The target is an archaeal ArsR family transcriptional regulator, possibly a single domain of it.

Target sequence: MKTLSDEEAEKFIMNILREKGKMKTGDVEKEMEKLGAKCPDESVRFLSMLRMKNKIKGKLSVEDKGWMWWI

Starting nanobody (VHH), numbered sequentially along the chain: QVQLQESGGGLVQAGGSLRLSCAASGRTDGLEIMGWFRQAPGKEREFVAAVDLSSGSTYYADSVKGRFTISRDNAKNTVFLQMNSLKPEDTAVYYCAGVVITKGSGGYQIYMYWGKGTQVTVSS

Predicted starting complex, target first:
């Protein structure tokens, strides 16, 4: 398990969302773990930064019981 | 509720510099990211710069890299945008933005707050 840099974390998240589409915060974390990687802090911080930069979208979904993220 | 107040905008000649400030007040618990956007007349609001208040990591739009620097004063919940080598195409209303992240019983709560904006005008 490799702890990524901030820049690496953003790149990994972007690749995951590009390849697999819309998913929950916890699902992003699971996909990162499959790649042997983890964010240097809580993944929601990096997801929120990407959303602020207009690289991804995010919305709280009652049906999915959490935040959903997608490009 | 977080209030964001920008200051430091104005009129400047091309090649000049300005420093914008943004003070966050109110319920700043969980304020994790602050940054700047801008909107020129007839254009969409665009990302300029951001800082992760926990790690100190900074991020910039390509159009401003090397000319703009975002910084912070954690003691005052304030971020700054130092704008150097200004060009007429930097003319816009500059908005401060903040992201509050808190963990509740039902998961994360994420709120985005915006300031009212400050005008920056760069004359040729």
């Amino acid at each position: 398990m490799k702890t990524l840099s901030d820049e690496e974390a953003e790149k990994f998240i972007m690749n995951i969302l590009r390849e697999k589409g819309k998913m929950k915060t916890g699902d992003v974390e699971k996909e990162m773990e499959k790649l042997g990687a983890k964010c240097p802090d809580e993944s929601v911080r990096f997801l929120s930064m990407l959303r602020m930069k207009n690289k991804i979208k995010g919305k709280l979904s009652v049906e999915d019981k959490g935040w959903m993220w997608w490009i | 509720q977080v209030q964001l107040q920008e200051s430091g905008g104005g009129l400047v000649q091309a090649g000049g510099s300005l420093r914008l400030s943004c003070a966050a007040s109110g319920r700043t618990d969980g304020l994790e990211i602050m940054g700047w956007f801008r909107q020129a007349p007839g254009k969409e609001r665009e990302f300029v710069a951001a800082v992760d208040l926990s790690s100190g990591s900074t991020y910039y739009a390509d159009s401003v890299k090397g000319r703009f620097t975002i910084s912070r004063d954690n003691a005052k919940n304030t971020v700054f945008l130092q704008m150097n080598s200004l060009k007429p195409e930097d003319t816009a209303v500059y908005y401060c933005a903040g992201v509050v992240i808190t963990k509740g019983s039902g998961g994360y709560q994420i709120y985005m707050y915006w300031g009212k904006g400050t005008q920056v005008t760069v004359s040729s």

All structures and binding effects described here are computed, and none has been measured.

## Trial 1: G30N, S54V

With G30N in CDR1 and S54V in CDR2, computed binding goes up sharply over the starting design. S54 only grazes the target's D41 and R45, whereas V54 packs against R45, whose long aliphatic stem suits a small hydrophobic neighbor. Binder I33 and D52 also settle against R45, and I101 against target V44, while binder E32 loses its salt bridge to R45. Position 30 has no stable target contact in either form. The valine is thus the likelier contributor, though it is not tested alone. Both substitutions are carried forward.

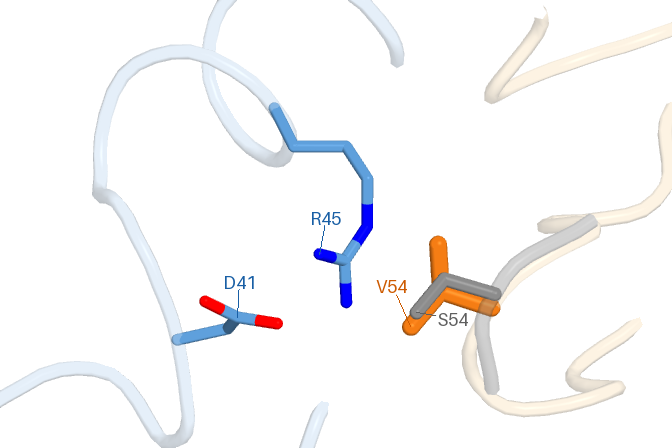
S54V beside target D41 and R45, with the old side chain in gray, the new one in orange and target residues in blue. Each close-up shows one of several predicted models, with close polar atoms joined by dashes; the text counts only contacts that most of the models share.

## Trial 2: S55F, Y59F, I110T

Combining S55F and Y59F in CDR2 with I110T in CDR3 makes predicted binding far weaker, and the set is dropped. In the best design so far, S55 hydrogen-bonds to target D6, Y59 lies against target E10, M49 and K53, and I110 rests on target V44, W67 and W69. The variant cannot be placed reliably on the target. Removing hydroxyls near acidic residues and making a hydrophobic contact polar are both plausible costs.

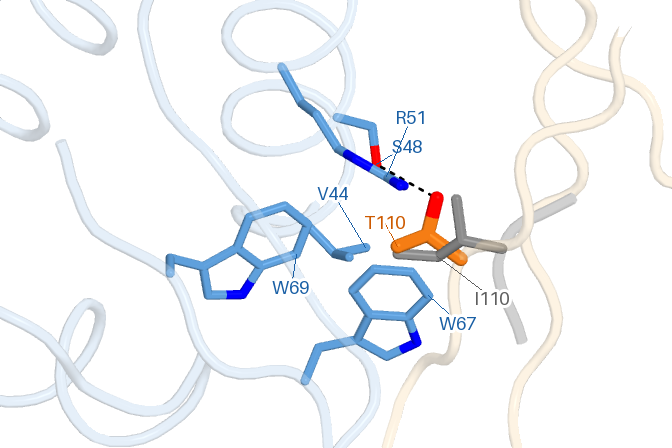
I110T with target V44, S48, R51, W67 and W69.

## Trial 3: Y108F

The CDR3 substitution Y108F ranks lower than the best design so far and is not kept. Y108 hydrogen-bonds to target E42, packs against V44 and forms a backbone hydrogen bond with W67. F108 leans on E42 and V44 but makes neither bond. The packing that binder I33, D52 and I101 gained in trial 1 also disappears, and the E32 salt bridge returns, so the cost may extend beyond the missing hydroxyl.

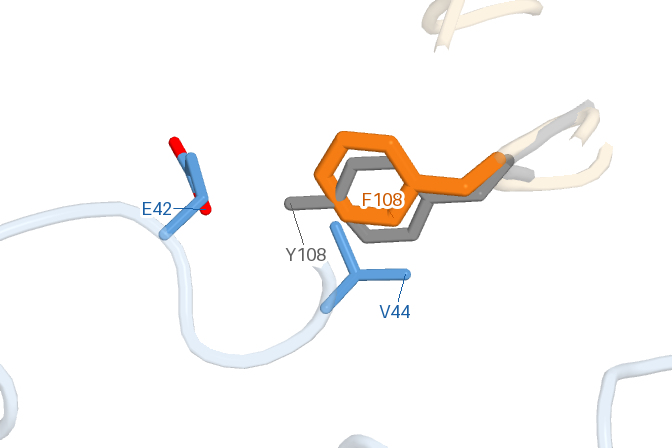
Y108F with target E42 and V44.

## Trial 4: A50F, D52L, I110F

A variant carrying A50F and D52L in CDR2 and I110F in CDR3 is predicted to bind much more weakly and is discarded. Binder A50 normally sits against target M49, and binder D52 forms a salt bridge with target R45. Leucine cannot supply that charge, and the phenylalanines may crowd M49 and the target's V44, W67 and W69 patch. No dependable bound structure emerges to distinguish these explanations.

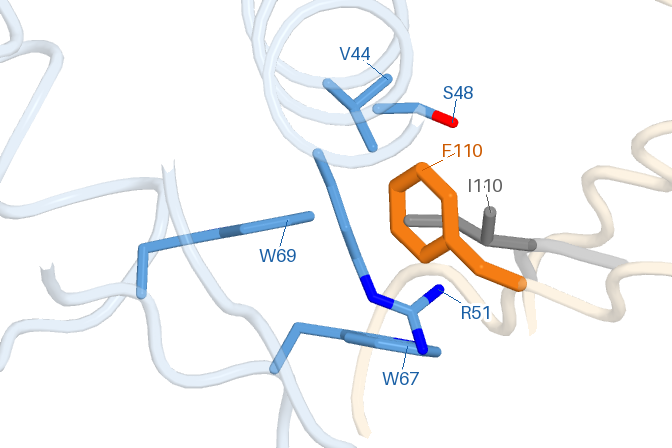
I110F with target V44, S48, R51, W67 and W69.

## Trial 5: V99A

Computed binding goes down steeply with V99A in CDR3, so valine stays. V99 only brushes target S48 and M52, and A99 still brushes M52, a difference too small to explain the result. Elsewhere, binder I33 and D52 stop packing on target R45 and S57 on target D6, although E32 regains its salt bridge. The valine may help hold the binding loops in shape.

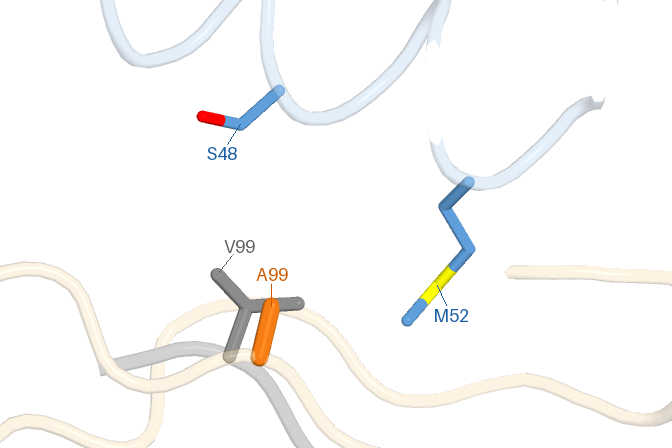
V99A with target S48 and M52.

## Trial 6: I110Y

On its own, I110Y is far inferior by the score and is rejected. The isoleucine fits against target V44, W67 and W69, while the tyrosine variant has no trustworthy placement. Although aromatic rings often pair well with tryptophan, this patch appears to prefer a compact, branched aliphatic side chain.

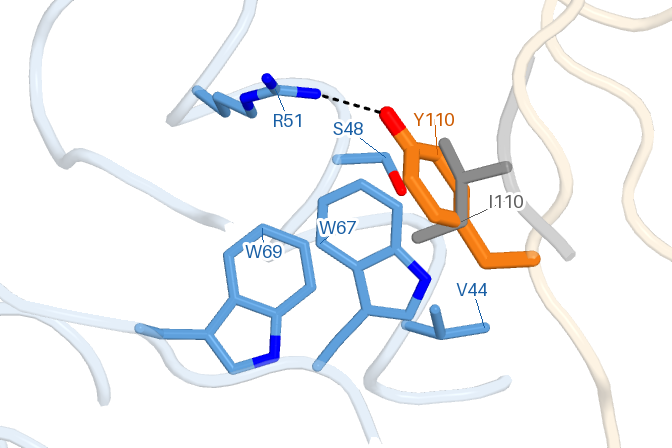
I110Y with target V44, S48, R51, W67 and W69.

## Trial 7: I110K

Predicted binding is much weaker with I110K, and I110 is retained. The modelled complex is again too uncertain to show new contacts. Lysine brings a flexible, charged side chain to the nonpolar surface of target V44, W67 and W69, where it would probably pack poorly and be costly to bury.

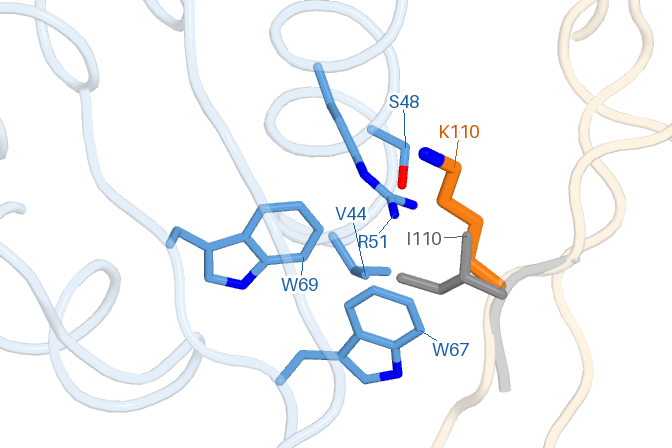
I110K, overlaid on the earlier design's pose, with target V44, S48, R51, W67 and W69.

## Trial 8: M112R

With M112R in CDR3, the nanobody is predicted to bind more tightly, and this becomes the best design so far. M112 packs against target M52, whereas R112 gives up that contact and lies near target R51, a like charge. Binder E32 recovers its salt bridge to target R45, while the packing gained by I33, D52 and I101 in trial 1 is lost. The same rearrangement accompanies the decline in trial 3, so the contacts do not account for this gain.

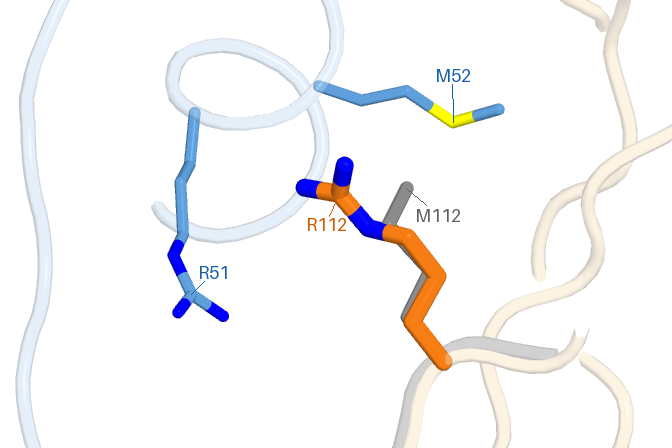
M112R with target R51 and M52.

## Trial 9: E32K, G104I, S105P

E32K in CDR1, together with G104I and S105P in CDR3, ranks higher, and all three are carried forward. K32 packs against target R45 in place of the glutamate's salt bridge, and binder I101 regains contact with target V44. Positions 104 and 105 make no lasting target contact before or after, but replacing glycine and introducing proline could stiffen the loop. The gain cannot be assigned to one substitution, though the salt bridge from position 32 is evidently dispensable here.

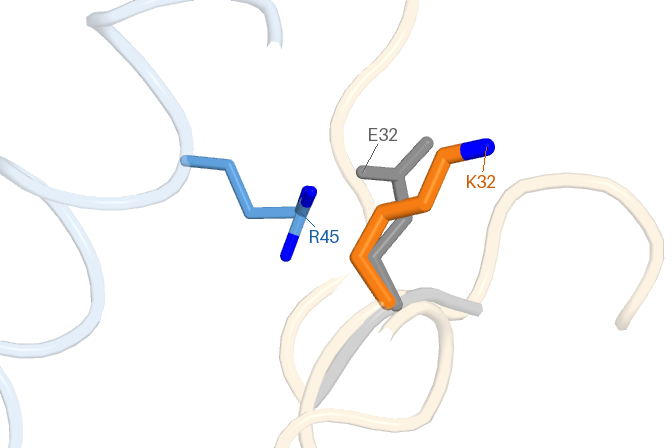
E32K with target R45.

## Trial 10: S57D, Y108T, I110V

Introducing S57D in CDR2 along with Y108T and I110V sends computed binding far down, and none is kept. S57 hydrogen-bonds to target D6, whereas D57 confronts it with another negative charge. T108 still touches target V44 but loses the bonds to E42 and W67. V110 reaches only W67, leaving V44 and W69. New packing by binder F47, D52 and K103 does not compensate for what is probably a combination of repulsion and thinner hydrophobic contact.

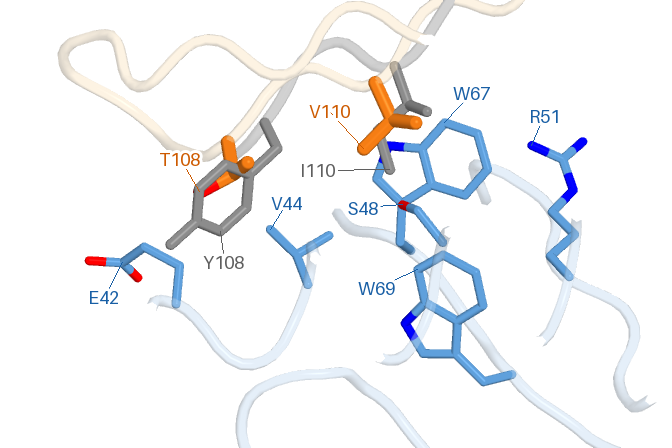
I110V and Y108T with target E42, V44, S48, R51, W67 and W69.

## Trial 11: K32W

The K32W variant is inferior by the score, so lysine remains. W32 keeps the contact with target R45 and adds one with E42. However, binder A50 loses its packing on target M52, and I101 on R45. The bulky ring may gain its contact at the expense of the surrounding fit.

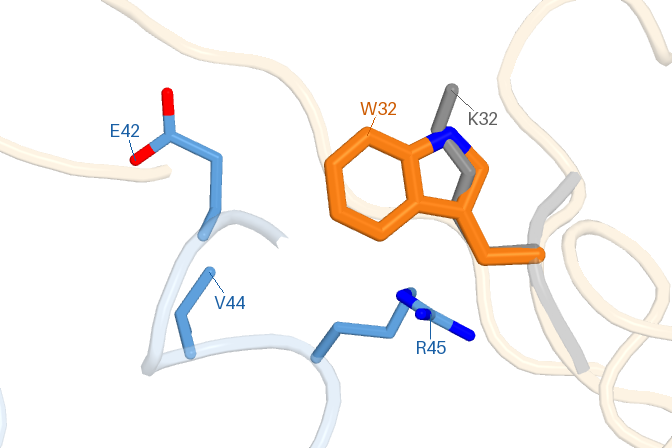
K32W with target E42, V44 and R45.

## Trial 12: G35M, D52Y, V54D

G35M at the end of CDR1, combined with D52Y and V54D, is predicted to bind far more weakly and is set aside. Binder G35 lies just within reach of target M52, leaving perhaps little room for methionine. Tyrosine cannot form the salt bridge of binder D52 to target R45, and aspartate replaces the valine packed against that arginine. The variant's placement is unreliable, so the individual effects are unresolved.

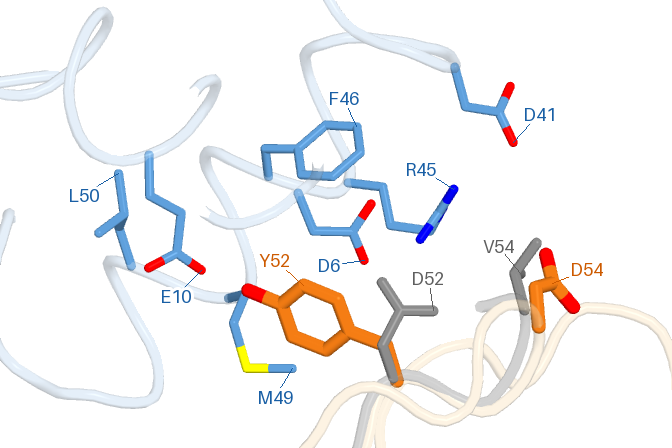
D52Y and V54D, overlaid on the earlier design's pose, with nearby target residues including D6, D41, R45 and M49.

## Trial 13: D52V, Y59R

Predicted binding is considerably weaker with D52V and Y59R, and neither is adopted. Binder V52 only skims target D41, R45 and M49, and the salt bridge to R45 is gone. R59 keeps the tyrosine's packing on target M49 and K53 and forms a salt bridge with D6, but abandons E10 and brings positive charge close to K53. Binder V54, S55 and S57 also lose contacts with R45 or D6. The new ion pair seems a poor exchange for the original CDR2 network.

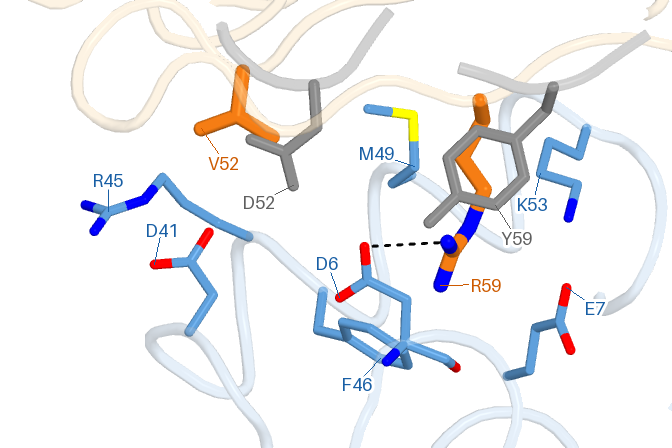
Y59R and D52V with nearby target residues including D6, R45, M49 and K53.

## Trial 14: K103R

K103R in CDR3 leaves computed binding essentially unchanged, and the best design so far keeps lysine. Both side chains form a salt bridge with target E42, and binder Y108 adds some packing on E42 in the variant. Either positive residue appears to serve.

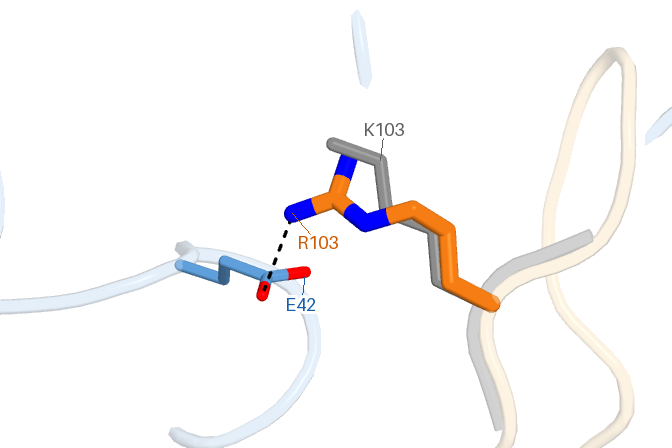
K103R with target E42.

## Trial 15: I33A, M34L

The CDR1 pair I33A and M34L ranks lower and is not retained. I33 packs against target S48, M49 and M52, whereas A33 scarcely reaches the methionines. Position 34 only grazes M52 in either form, and binder S57 loses its packing on target D6. Lost hydrophobic bulk at position 33 is the likelier cause, although the substitutions are not separated.

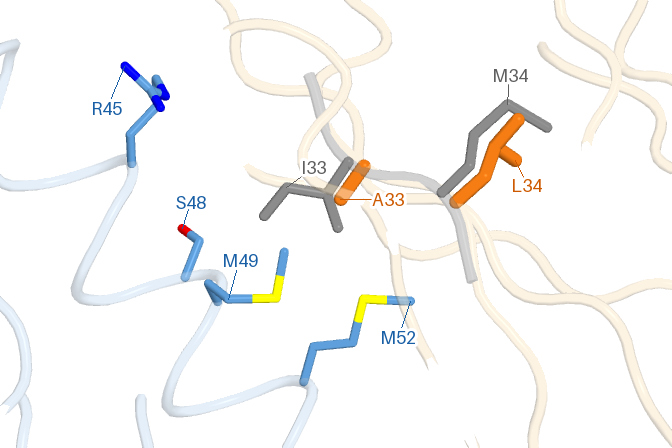
I33A and M34L with target R45, S48, M49 and M52.

## Trial 16: V54Q, I110F

With V54Q and I110F, computed binding goes down heavily, and both are discarded. V54 packs on target R45 and I110 on target V44, W67 and W69, but the variant yields no credible arrangement on the target. The result agrees with the poor tolerance of a ring at position 110 in trial 6, though the polar glutamine may contribute.

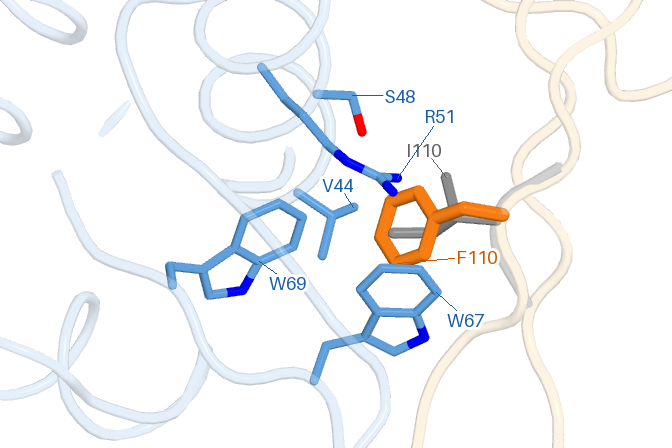
I110F with target V44, S48, R51, W67 and W69.

## Trial 17: Y59N, I110Q, R112H

Together, Y59N, I110Q and R112H are far inferior by the score and are not carried forward. N59 hydrogen-bonds to target K53 but no longer reaches E10 or M49, and binder S57 loses its hold on target D6. Q110 touches the same residues as isoleucine, but places a polar amide on a hydrophobic patch. H112 replaces the like-charge approach to target R51 with a hydrogen bond. That seemingly favorable change is probably outweighed by the others.

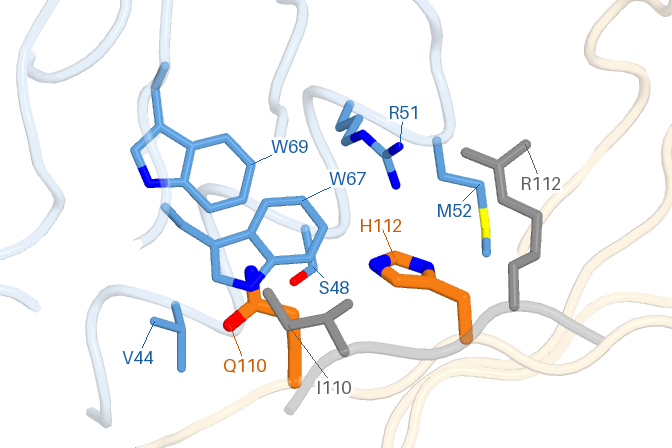
I110Q and R112H with target V44, S48, R51, M52, W67 and W69.

## Trial 18: Y108F

Made now in the design from trial 9, Y108F ranks about level with it, and tyrosine is kept. F108 again lacks the hydrogen bonds to target E42 and W67 while packing on V44. Unlike in trial 3, no contacts are lost elsewhere, suggesting that the value of these bonds depends on the rest of the binder.

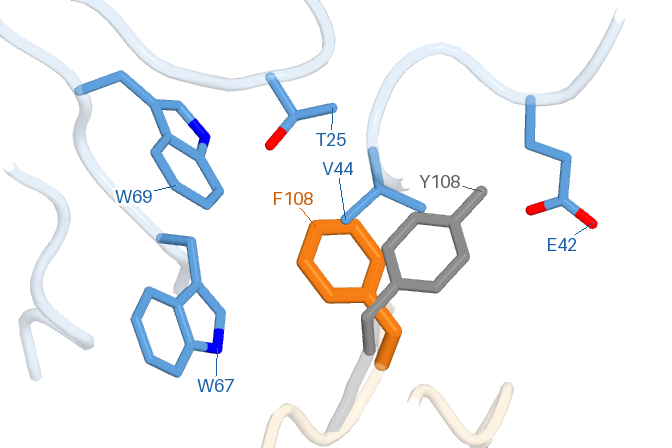
Y108F with target T25, E42, V44, W67 and W69.

## Trial 19: Y108H

Predicted binding is about the same with Y108H, which is not adopted. Histidine reproduces the tyrosine's hydrogen bond to target E42, its packing on V44 and its backbone bond to W67. A smaller polar ring appears able to fill the same role.

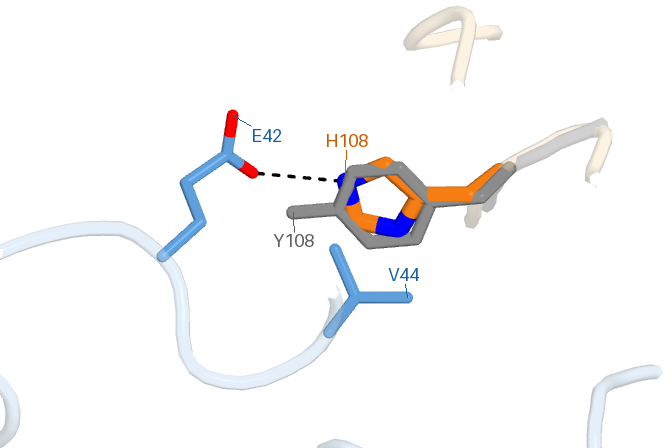
Y108H with target E42 and V44.

## The final design and what the target favors

The best design overall comes from trial 9 and carries G30N, E32K, S54V, G104I, S105P and M112R. Its interface is modelled with confidence, and it is predicted to bind far more tightly than the starting nanobody.

Final sequence: QVQLQESGGGLVQAGGSLRLSCAASGRTDNLKIMGWFRQAPGKEREFVAAVDLVSGSTYYADSVKGRFTISRDNAKNTVFLQMNSLKPEDTAVYYCAGVVITKIPGGYQIYRYWGKGTQVTVSS

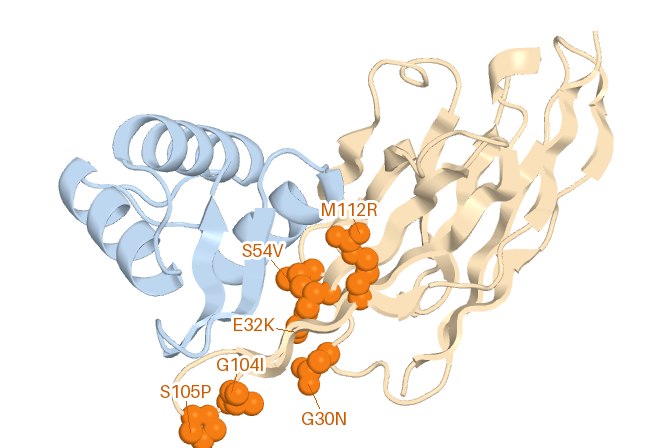
The final complex, with the target in pale blue, the binder in pale orange and side chains that differ from the start as orange spheres.

The predictions favor hydrophobic packing on two parts of the target. The V44, W67 and W69 patch takes isoleucine at binder position 110: every variant replacing it ranks far lower, although only tyrosine and lysine are tested alone. Nearby, position 108 accepts tyrosine, histidine or, depending on the background, phenylalanine. The helical face bearing S48, M49, M52 and K53 is covered by binder I33, A50 and Y59, with framework F37 and F47. Valine is preferred to alanine at position 99 despite its slight contact.

Among the target's charged residues, R45 is best met by binder D52 for a salt bridge and V54 for packing, with lysine rather than tryptophan at position 32. Target D6 and E10 pair with the hydroxyls of binder S55, S57 and Y59, and E42 with lysine or arginine at position 103. Arginine outranks methionine at position 112, for reasons the contacts leave open.

The predictions argue against aromatic or charged residues at position 110 and against trimming V99. On the less direct evidence of combined substitutions, they also disfavor shrinking I33, removing the charge of D52, replacing Y59 or adding negative charge beside target D6.